User: The target is N-acetylglutamate synthase from Pseudomonadota: MNLNLNNKKFVNAKNTSNGEVSHETVFNYYQVGECIEATYSGGSITNGHLLGFMTSEKTFTMAYHHINQMNELRIGECNTEIEIQANGKIKLIENWQWRNGDCSTGESILIEI

The starting nanobody, numbered sequentially along its chain, is: AVQLQASGGGFVQPGGSLRLSCAASGFDFGLVYMGWFRQAPGKEREFVSAISGDGGTTYYADSVKGRFTISRDNSKNTVYLQMNSLRAEDTATYYCAALYDIDADQRDQEAYHYWGQGTQVTVSS

Computed backbone of the complex, before any changes:
Amino acid sequence: MNLNLNNKKFVNAKNTSNGEVSHETVFNYYQVGECIEATYSGGSITNGHLLGFMTSEKTFTMAYHHINQMNELRIGECNTEIEIQANGKIKLIENWQWRNGDCSTGESILIEI
Amino acid sequence: AVQLQASGGGFVQPGGSLRLSCAASGFDFGLVYMGWFRQAPGKEREFVSAISGDGGTTYYADSVKGRFTISRDNSKNTVYLQMNSLRAEDTATYYCAALYDIDADQRDQEAYHYWGQGTQVTVSS
Repeated sequence: MNLNLNNKKFVNAKNTSNGEVSHETVFNYYQVGECIEATYSGGSITNGHLLGFMTSEKTFTMAYHHINQMNELRIGECNTEIEIQANGKIKLIENWQWRNGDCSTGESILIEI
Repeated sequence: AVQLQASGGGFVQPGGSLRLSCAASGFDFGLVYMGWFRQAPGKEREFVSAISGDGGTTYYADSVKGRFTISRDNSKNTVYLQMNSLRAEDTATYYCAALYDIDADQRDQEAYHYWGQGTQVTVSS
């Protein structure tokens, strides 16, 4: 599977209620080899970044951080599974955990646009 | 920005017909499911109908089957709901919505990503 996330945009389709990413948040992904980066903003997020790497042909792990609209720094980690939907668009299935605050876990889905 | 604008509502007598339209912009319209939901005053929003991106698959709530027809025109980025044989219980605000995750349950309002403002349908004698 030759997955490449470079220059792809995603929106949040679903997130557990303890997360801050919403349907208004847009992700801009970049990839060089196995190294994955993205920026994200929108909704309650002023500015966010993530950095990660592929852990298999269709999974990656990453750390993220962002500043929310309350001017709080939020930090977390995520394991992501990559799927290709029947229409050819990429779906990211995210299992994340906050690493500050209450350190709770959550799940989210991103869809390529 | 994404916009969904529903129109075509109004007053109609029982047994009458209305055609709703929902114009979409700001996304790749032909790749997503479009759905219609409705909400009567004091009630929860409920599923009415949905249609796949290419128009090949349609879904209907049991209460509207045989009376309502969903369709889409991807050249105009518009989804339609033809409502025939209208009844008083069809009175509601009708909302169109877009579902990006095509593997999700098309009847589940929580799966829909973008929502329109709605258009009022009133069926009264």

Model: Every structure here, and every verdict on binding, is computed rather than measured.

User: Does D101E, in the binder's CDR3, favour binding or disfavour it?

Model: It is predicted to disfavour it. Asp101 forms a salt bridge with the target's Lys91, hydrogen-bonds to its Gln85 and rests against its Ile111. With glutamate, the binder cannot be placed reliably. Since the charge is unchanged, the extra methylene probably carries the carboxylate beyond the spot where it fits. The starting design remains the current lead.

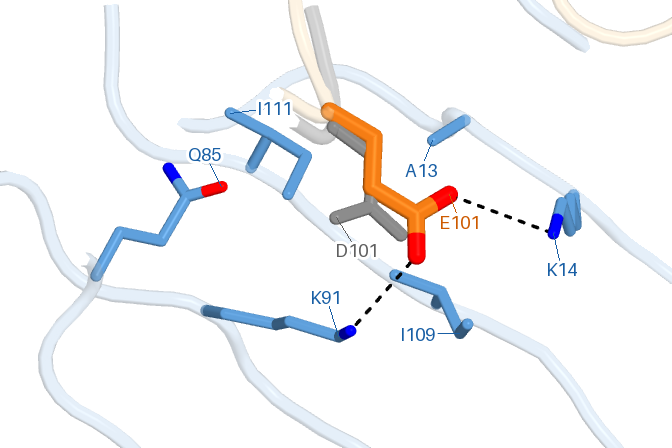
D101E is shown with the old side chain in gray, the new one in orange, and target residues including Gln85, Lys91 and Ile111 in blue. Dashes in these pictures mark polar contacts in a single prediction; the text counts only contacts that most of the models share.

User: Would ordering L31I, in CDR1, give me a better binder than I have now?

Model: No, the prediction is an equivalent binder, so Leu31 stays. Both isomers lie against the target's Lys89 and make a backbone hydrogen bond to its Asn87. Moving the branch point seems to matter little.

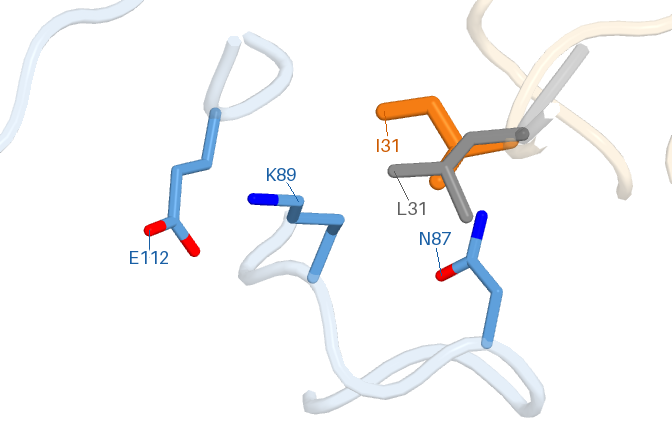
L31I is shown with target residues Asn87, Lys89 and Glu112.

User: Does L31S lose or gain affinity relative to the current lead?

Model: It gains predicted affinity and is carried forward. Ser31 keeps the backbone bond to the target's Asn87 but gives up leucine's contact with Lys89, which now forms a salt bridge with the binder's Asp28. A small polar side chain may leave that lysine freer to reach a charged partner than either leucine or isoleucine does.

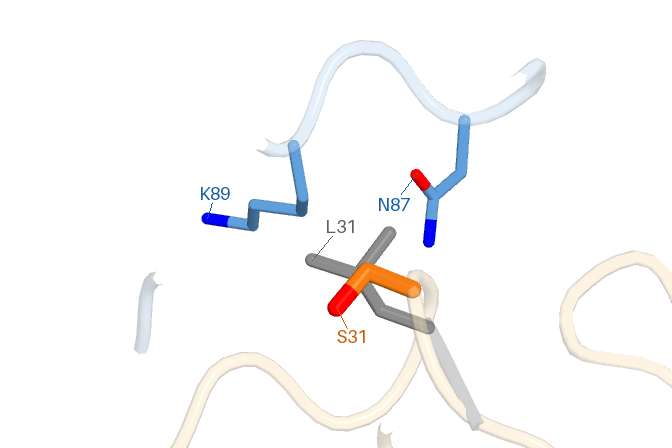
L31S is shown beside the target's Asn87 and Lys89.

User: In the model, does H113L in CDR3 tighten or loosen the complex?

Model: Neither; modelled binding is about the same, and His113 stays. The histidine touches the target's Val11 and His23 and hydrogen-bonds to the backbone of its Asn12 and His23. Leucine's side chain cannot make those bonds and settles against the target's Ala13 instead, a nonpolar contact that may compensate.

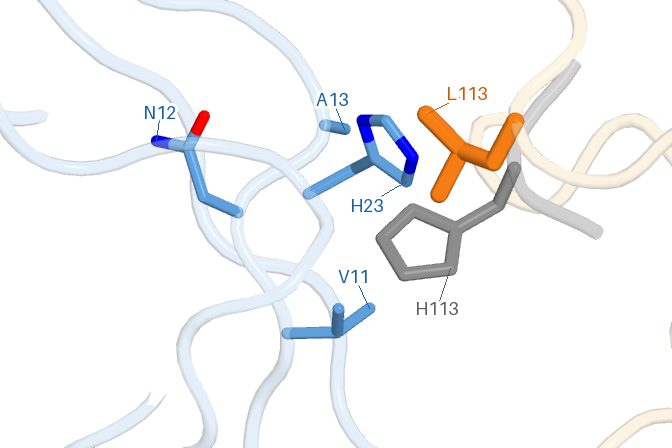
H113L is shown with target residues Val11, Asn12, Ala13 and His23.

User: Does E110S, also in CDR3, cost us anything in binding?

Model: No, predicted binding holds. Glutamate and serine each only graze the target's His23, so the charge here seems to contribute little. With nothing gained, the current lead keeps Glu110.

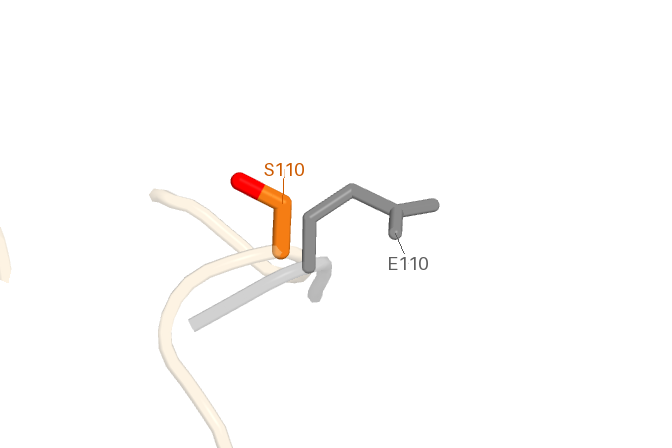
E110S is shown with no target residue near enough to draw.

User: Choose one label for I102Y in CDR3: beneficial, detrimental, or neutral.

Model: Detrimental, by prediction, so it is dropped. Ile102 fits against the target's Gln85, Ala86 and Asn87, where a strand runs into a loop. Tyrosine adds a backbone hydrogen bond to Gln85 but packs against Asn87 alone, and the binder's Asp101 and Asp103 lose their bonds to Gln85. The ring may be too bulky to sit as isoleucine does.

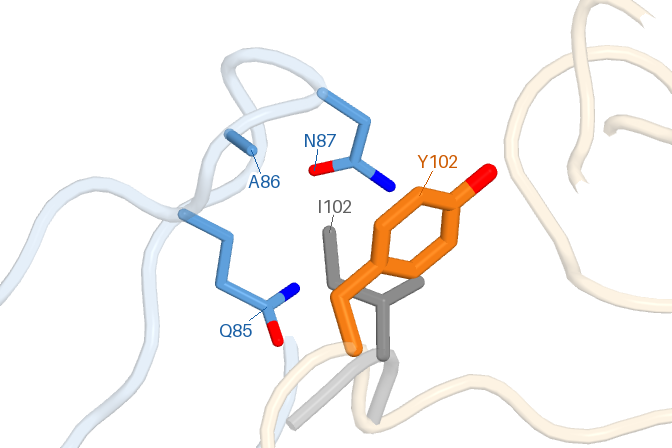
I102Y is shown beside the target's Gln85, Ala86 and Asn87.

User: Is binding favoured or disfavoured by I102L?

Model: Neither, it seems from the prediction, and Ile102 stays. Leucine misses the target's Ala86 but still lies against Gln85 and Asn87, and adds a backbone bond to Gln85. The binder's Asp101 and Asp103 again lose their bonds to Gln85, so that loss alone is unlikely to explain the tyrosine result.

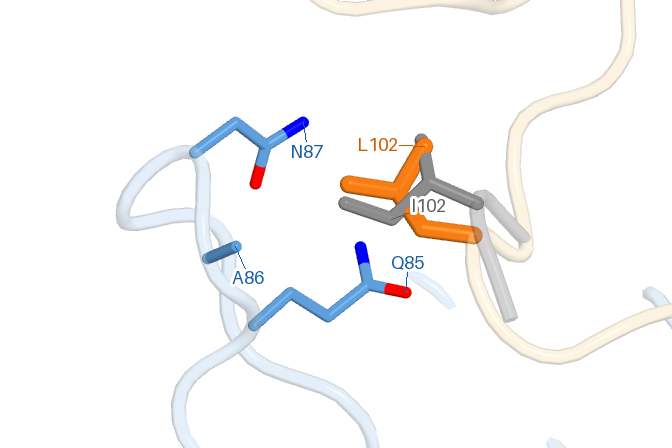
I102L is shown with target residues Gln85, Ala86 and Asn87.

User: Would I get a better binder by ordering I102K?

Model: No, it is expected to be a far worse binder, and it is set aside. Isoleucine's fit along the target's Gln85 to Asn87 gives way to a complex with no dependable arrangement. A flexible, positively charged chain may be a poor substitute for compact hydrocarbon here, though there are no trustworthy contacts to confirm that.

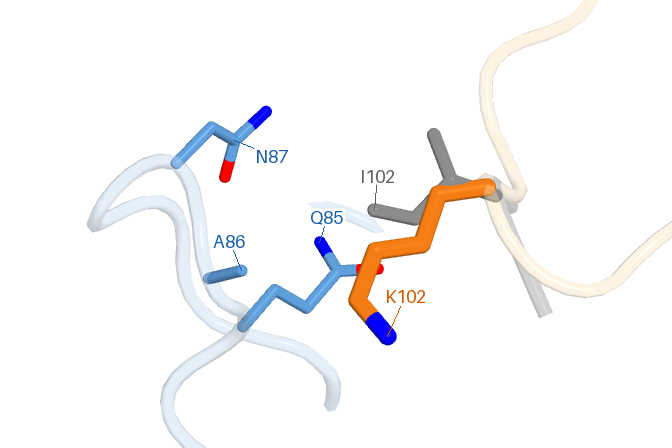
I102K is shown near the target's Gln85, Ala86 and Asn87.

User: Tell me whether Y100L, in CDR3, loses or gains affinity against the current lead.

Model: It gains a great deal of predicted affinity and joins L31S in the current lead. Tyr100 touches the target's Ile111 and Ile113, whereas Leu100 touches only Ile111, and the binder's Ser31 now nestles against the target's Asn87. The contacts do not fully explain so large a gain. Perhaps a smaller aliphatic side chain fits this hydrophobic patch better and lets the binder settle.

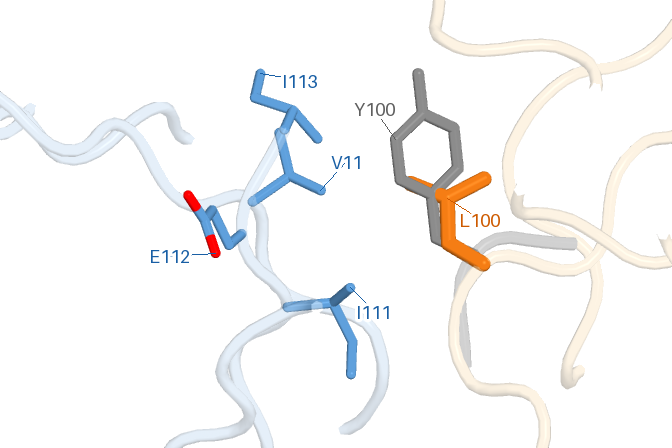
Y100L is shown with target residues Val11, Ile111, Glu112 and Ile113.

User: Does G53Y, in CDR2, tighten or loosen the modelled complex?

Model: It tightens the modelled complex and is kept, making the current lead L31S+G53Y+Y100L. Gly53 has no lasting contact with the target, while tyrosine reaches its Asn87. The binder's Ser31 stops packing there, and its Asp101 and Asp103 lose their hydrogen bonds to the target's Gln85. The broad surface the ring offers apparently outweighs those losses.

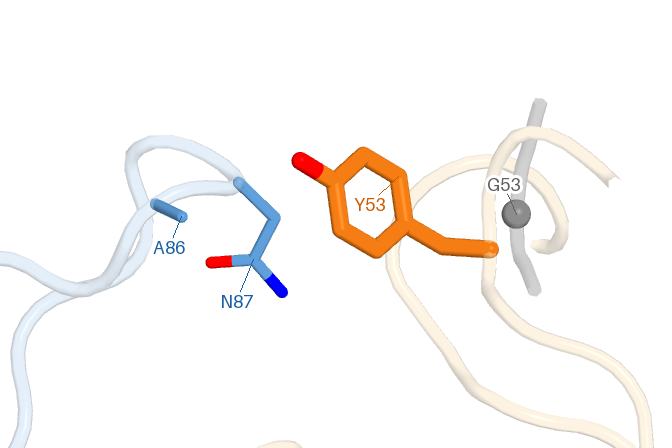
G53Y is shown beside the target's Ala86 and Asn87.

User: Is there any cost in binding from Y112Q in CDR3?

Model: Yes, a large predicted loss, so Tyr112 stays. The tyrosine only brushes the target's His23, yet with glutamine the binder finds no convincing placement. Target contacts do not account for this; the ring may help hold CDR3 in shape.

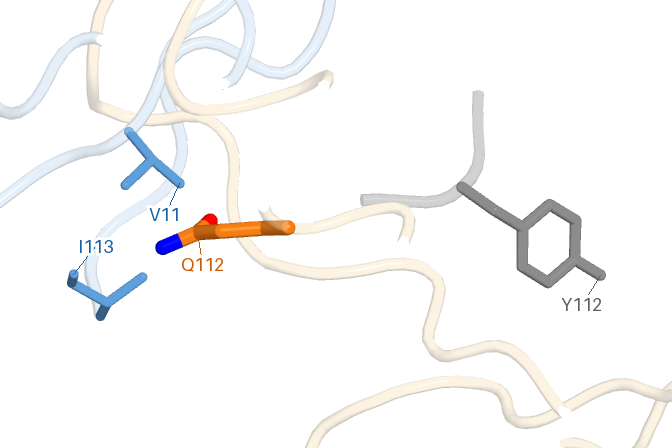
The Y112Q variant is laid onto the earlier design's pose, with target residues Val11 and Ile113.

User: Which label suits G56S in CDR2: beneficial, detrimental, or neutral?

Model: Neutral, as computed. Neither glycine nor serine engages the target consistently, and there seems to be room for a small side chain. The replacement is not carried forward.

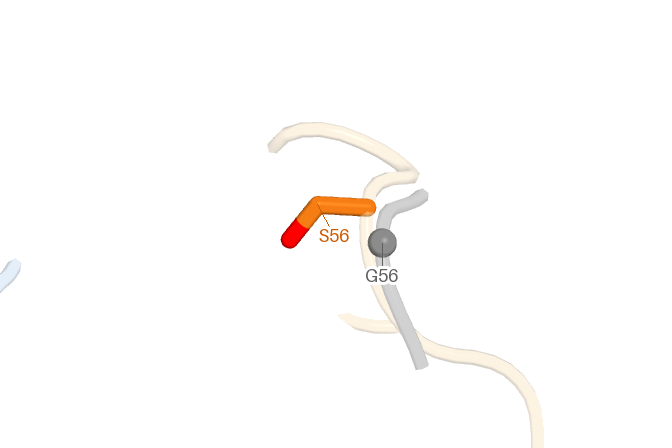
G56S is shown without target residues, as none lies close enough.

User: Does Y112A favour or disfavour binding?

Model: It disfavours binding in the prediction and is rejected. Alanine, like tyrosine, hardly meets the target's His23, but contacts shift elsewhere. The binder's Asp101 and Asp103 regain their bonds to the target's Gln85, while Asp101 stops packing against the target's Lys91 and binder His113 loses its bond to the backbone of target Asn12. Together with the glutamine trial, this suggests that Tyr112 supports the loop.

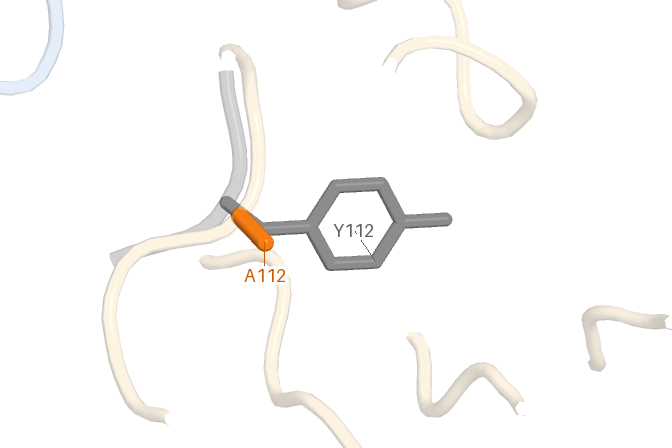
Y112A is shown with no target residue within drawing range.

User: Would ordering I102S improve on the binder I have now?

Model: No, the model gives a worse binder, so Ile102 stays. Serine hydrogen-bonds to the target's Gln85 through both backbone and side chain, and the binder's Tyr53 gains contact with the target's Ala86. However, isoleucine's packing along Gln85 to Asn87 disappears, and the polar bonds apparently cannot replace it.

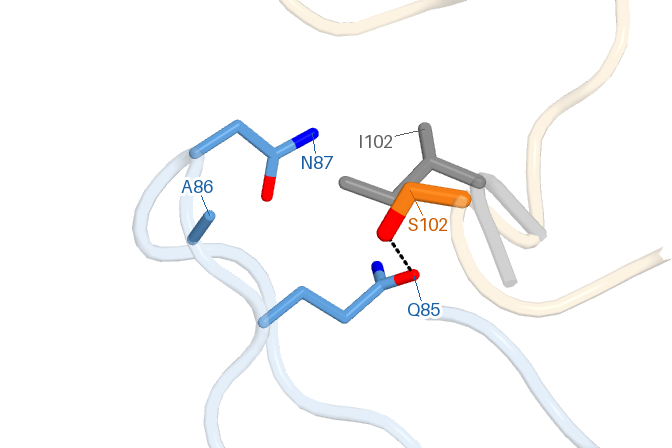
I102S is shown with target residues Gln85, Ala86 and Asn87.

User: With Leu100 and Tyr53 now in the binder, does I102Y lose or gain affinity?

Model: It again loses predicted affinity and is dropped. This time tyrosine covers the target's Gln85, Ala86 and Asn87 as isoleucine does, adding a hydrogen bond to Asn87 and a backbone bond to Gln85. The binder's Leu100 also gains a backbone bond to Gln85, while its Asp28 stops packing against the target's Lys89. These richer contacts do not explain the loss, though accommodating the ring may strain the loop.

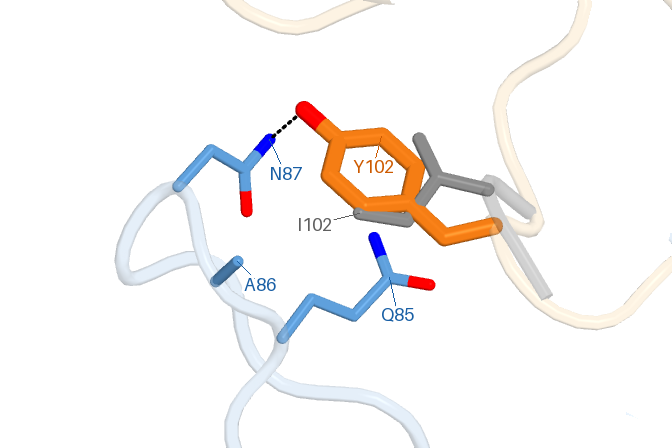
I102Y is shown among the target's Gln85, Ala86 and Asn87.

User: Is the modelled complex tighter or looser with Y53S?

Model: The modelled complex is looser, so Tyr53 stays. Serine loses tyrosine's contact with the target's Asn87 and finds no stable substitute. The binder's Ser31 returns to pack against Asn87, but its Ile102 loses touch with the target's Ala86. Like glycine, serine is probably too small to span the gap.

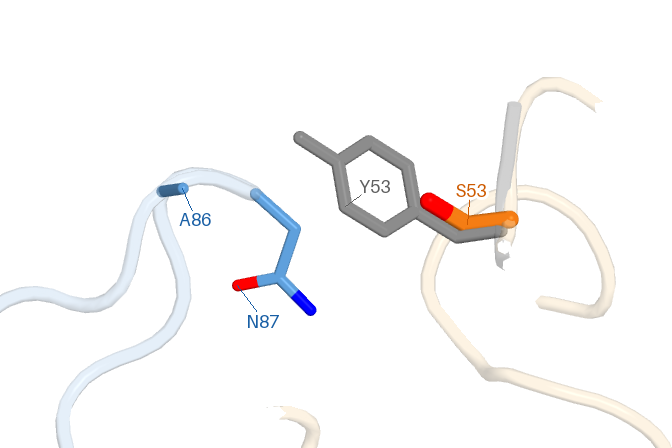
Y53S is shown with target residues Ala86 and Asn87.

User: Which design is best overall?

Model: L31S+G53Y+Y100L, which has a confidently modelled interface and is predicted to bind far better than the start. Its sequence is: AVQLQASGGGFVQPGGSLRLSCAASGFDFGSVYMGWFRQAPGKEREFVSAISYDGGTTYYADSVKGRFTISRDNSKNTVYLQMNSLRAEDTATYYCAALLDIDADQRDQEAYHYWGQGTQVTVSS

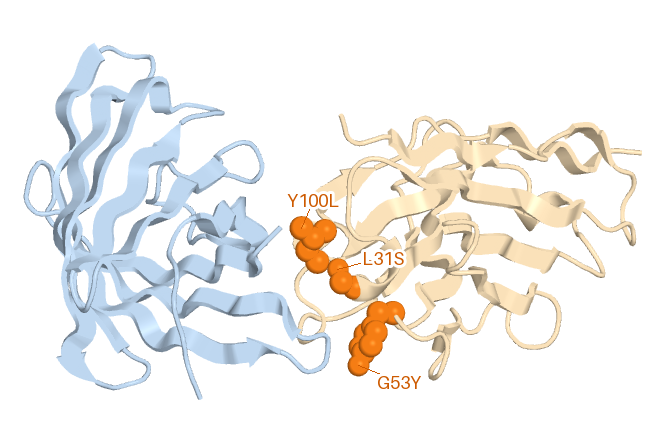
The whole final complex is shown with the target in pale blue, the binder in pale orange, and the side chains that differ from the start as orange spheres.

User: What does this target want from a binder?

Model: The predictions favour medium-sized aliphatic side chains on either side of a short acidic one in CDR3. Leu100 lies against the target's Ile111, Asp101 pairs with its Lys91, and Ile102 covers its Gln85 to Asn87, with leucine serving about as well at 102. In the final design the binder's Asp103 also pairs with Lys91, despite sitting near the target's like-charged Glu83. The binder's His113 bonds to the target backbone at Asn12 and His23, although leucine is tolerated in its place.

Around the target's Asn87 and Lys89, they favour a small polar residue at binder position 31 and a large aromatic one at 53. Ser31 and Tyr53 both engage Asn87, while the binder's Asp28 forms a salt bridge with Lys89. Serine at binder position 56 or 110 makes little difference.

In the binder, the predictions argue against lengthening Asp101 to glutamate, putting tyrosine at 100, putting lysine, serine or tyrosine at 102, and shrinking Tyr53. They also favour keeping the ring of Tyr112, even though it scarcely reaches the target.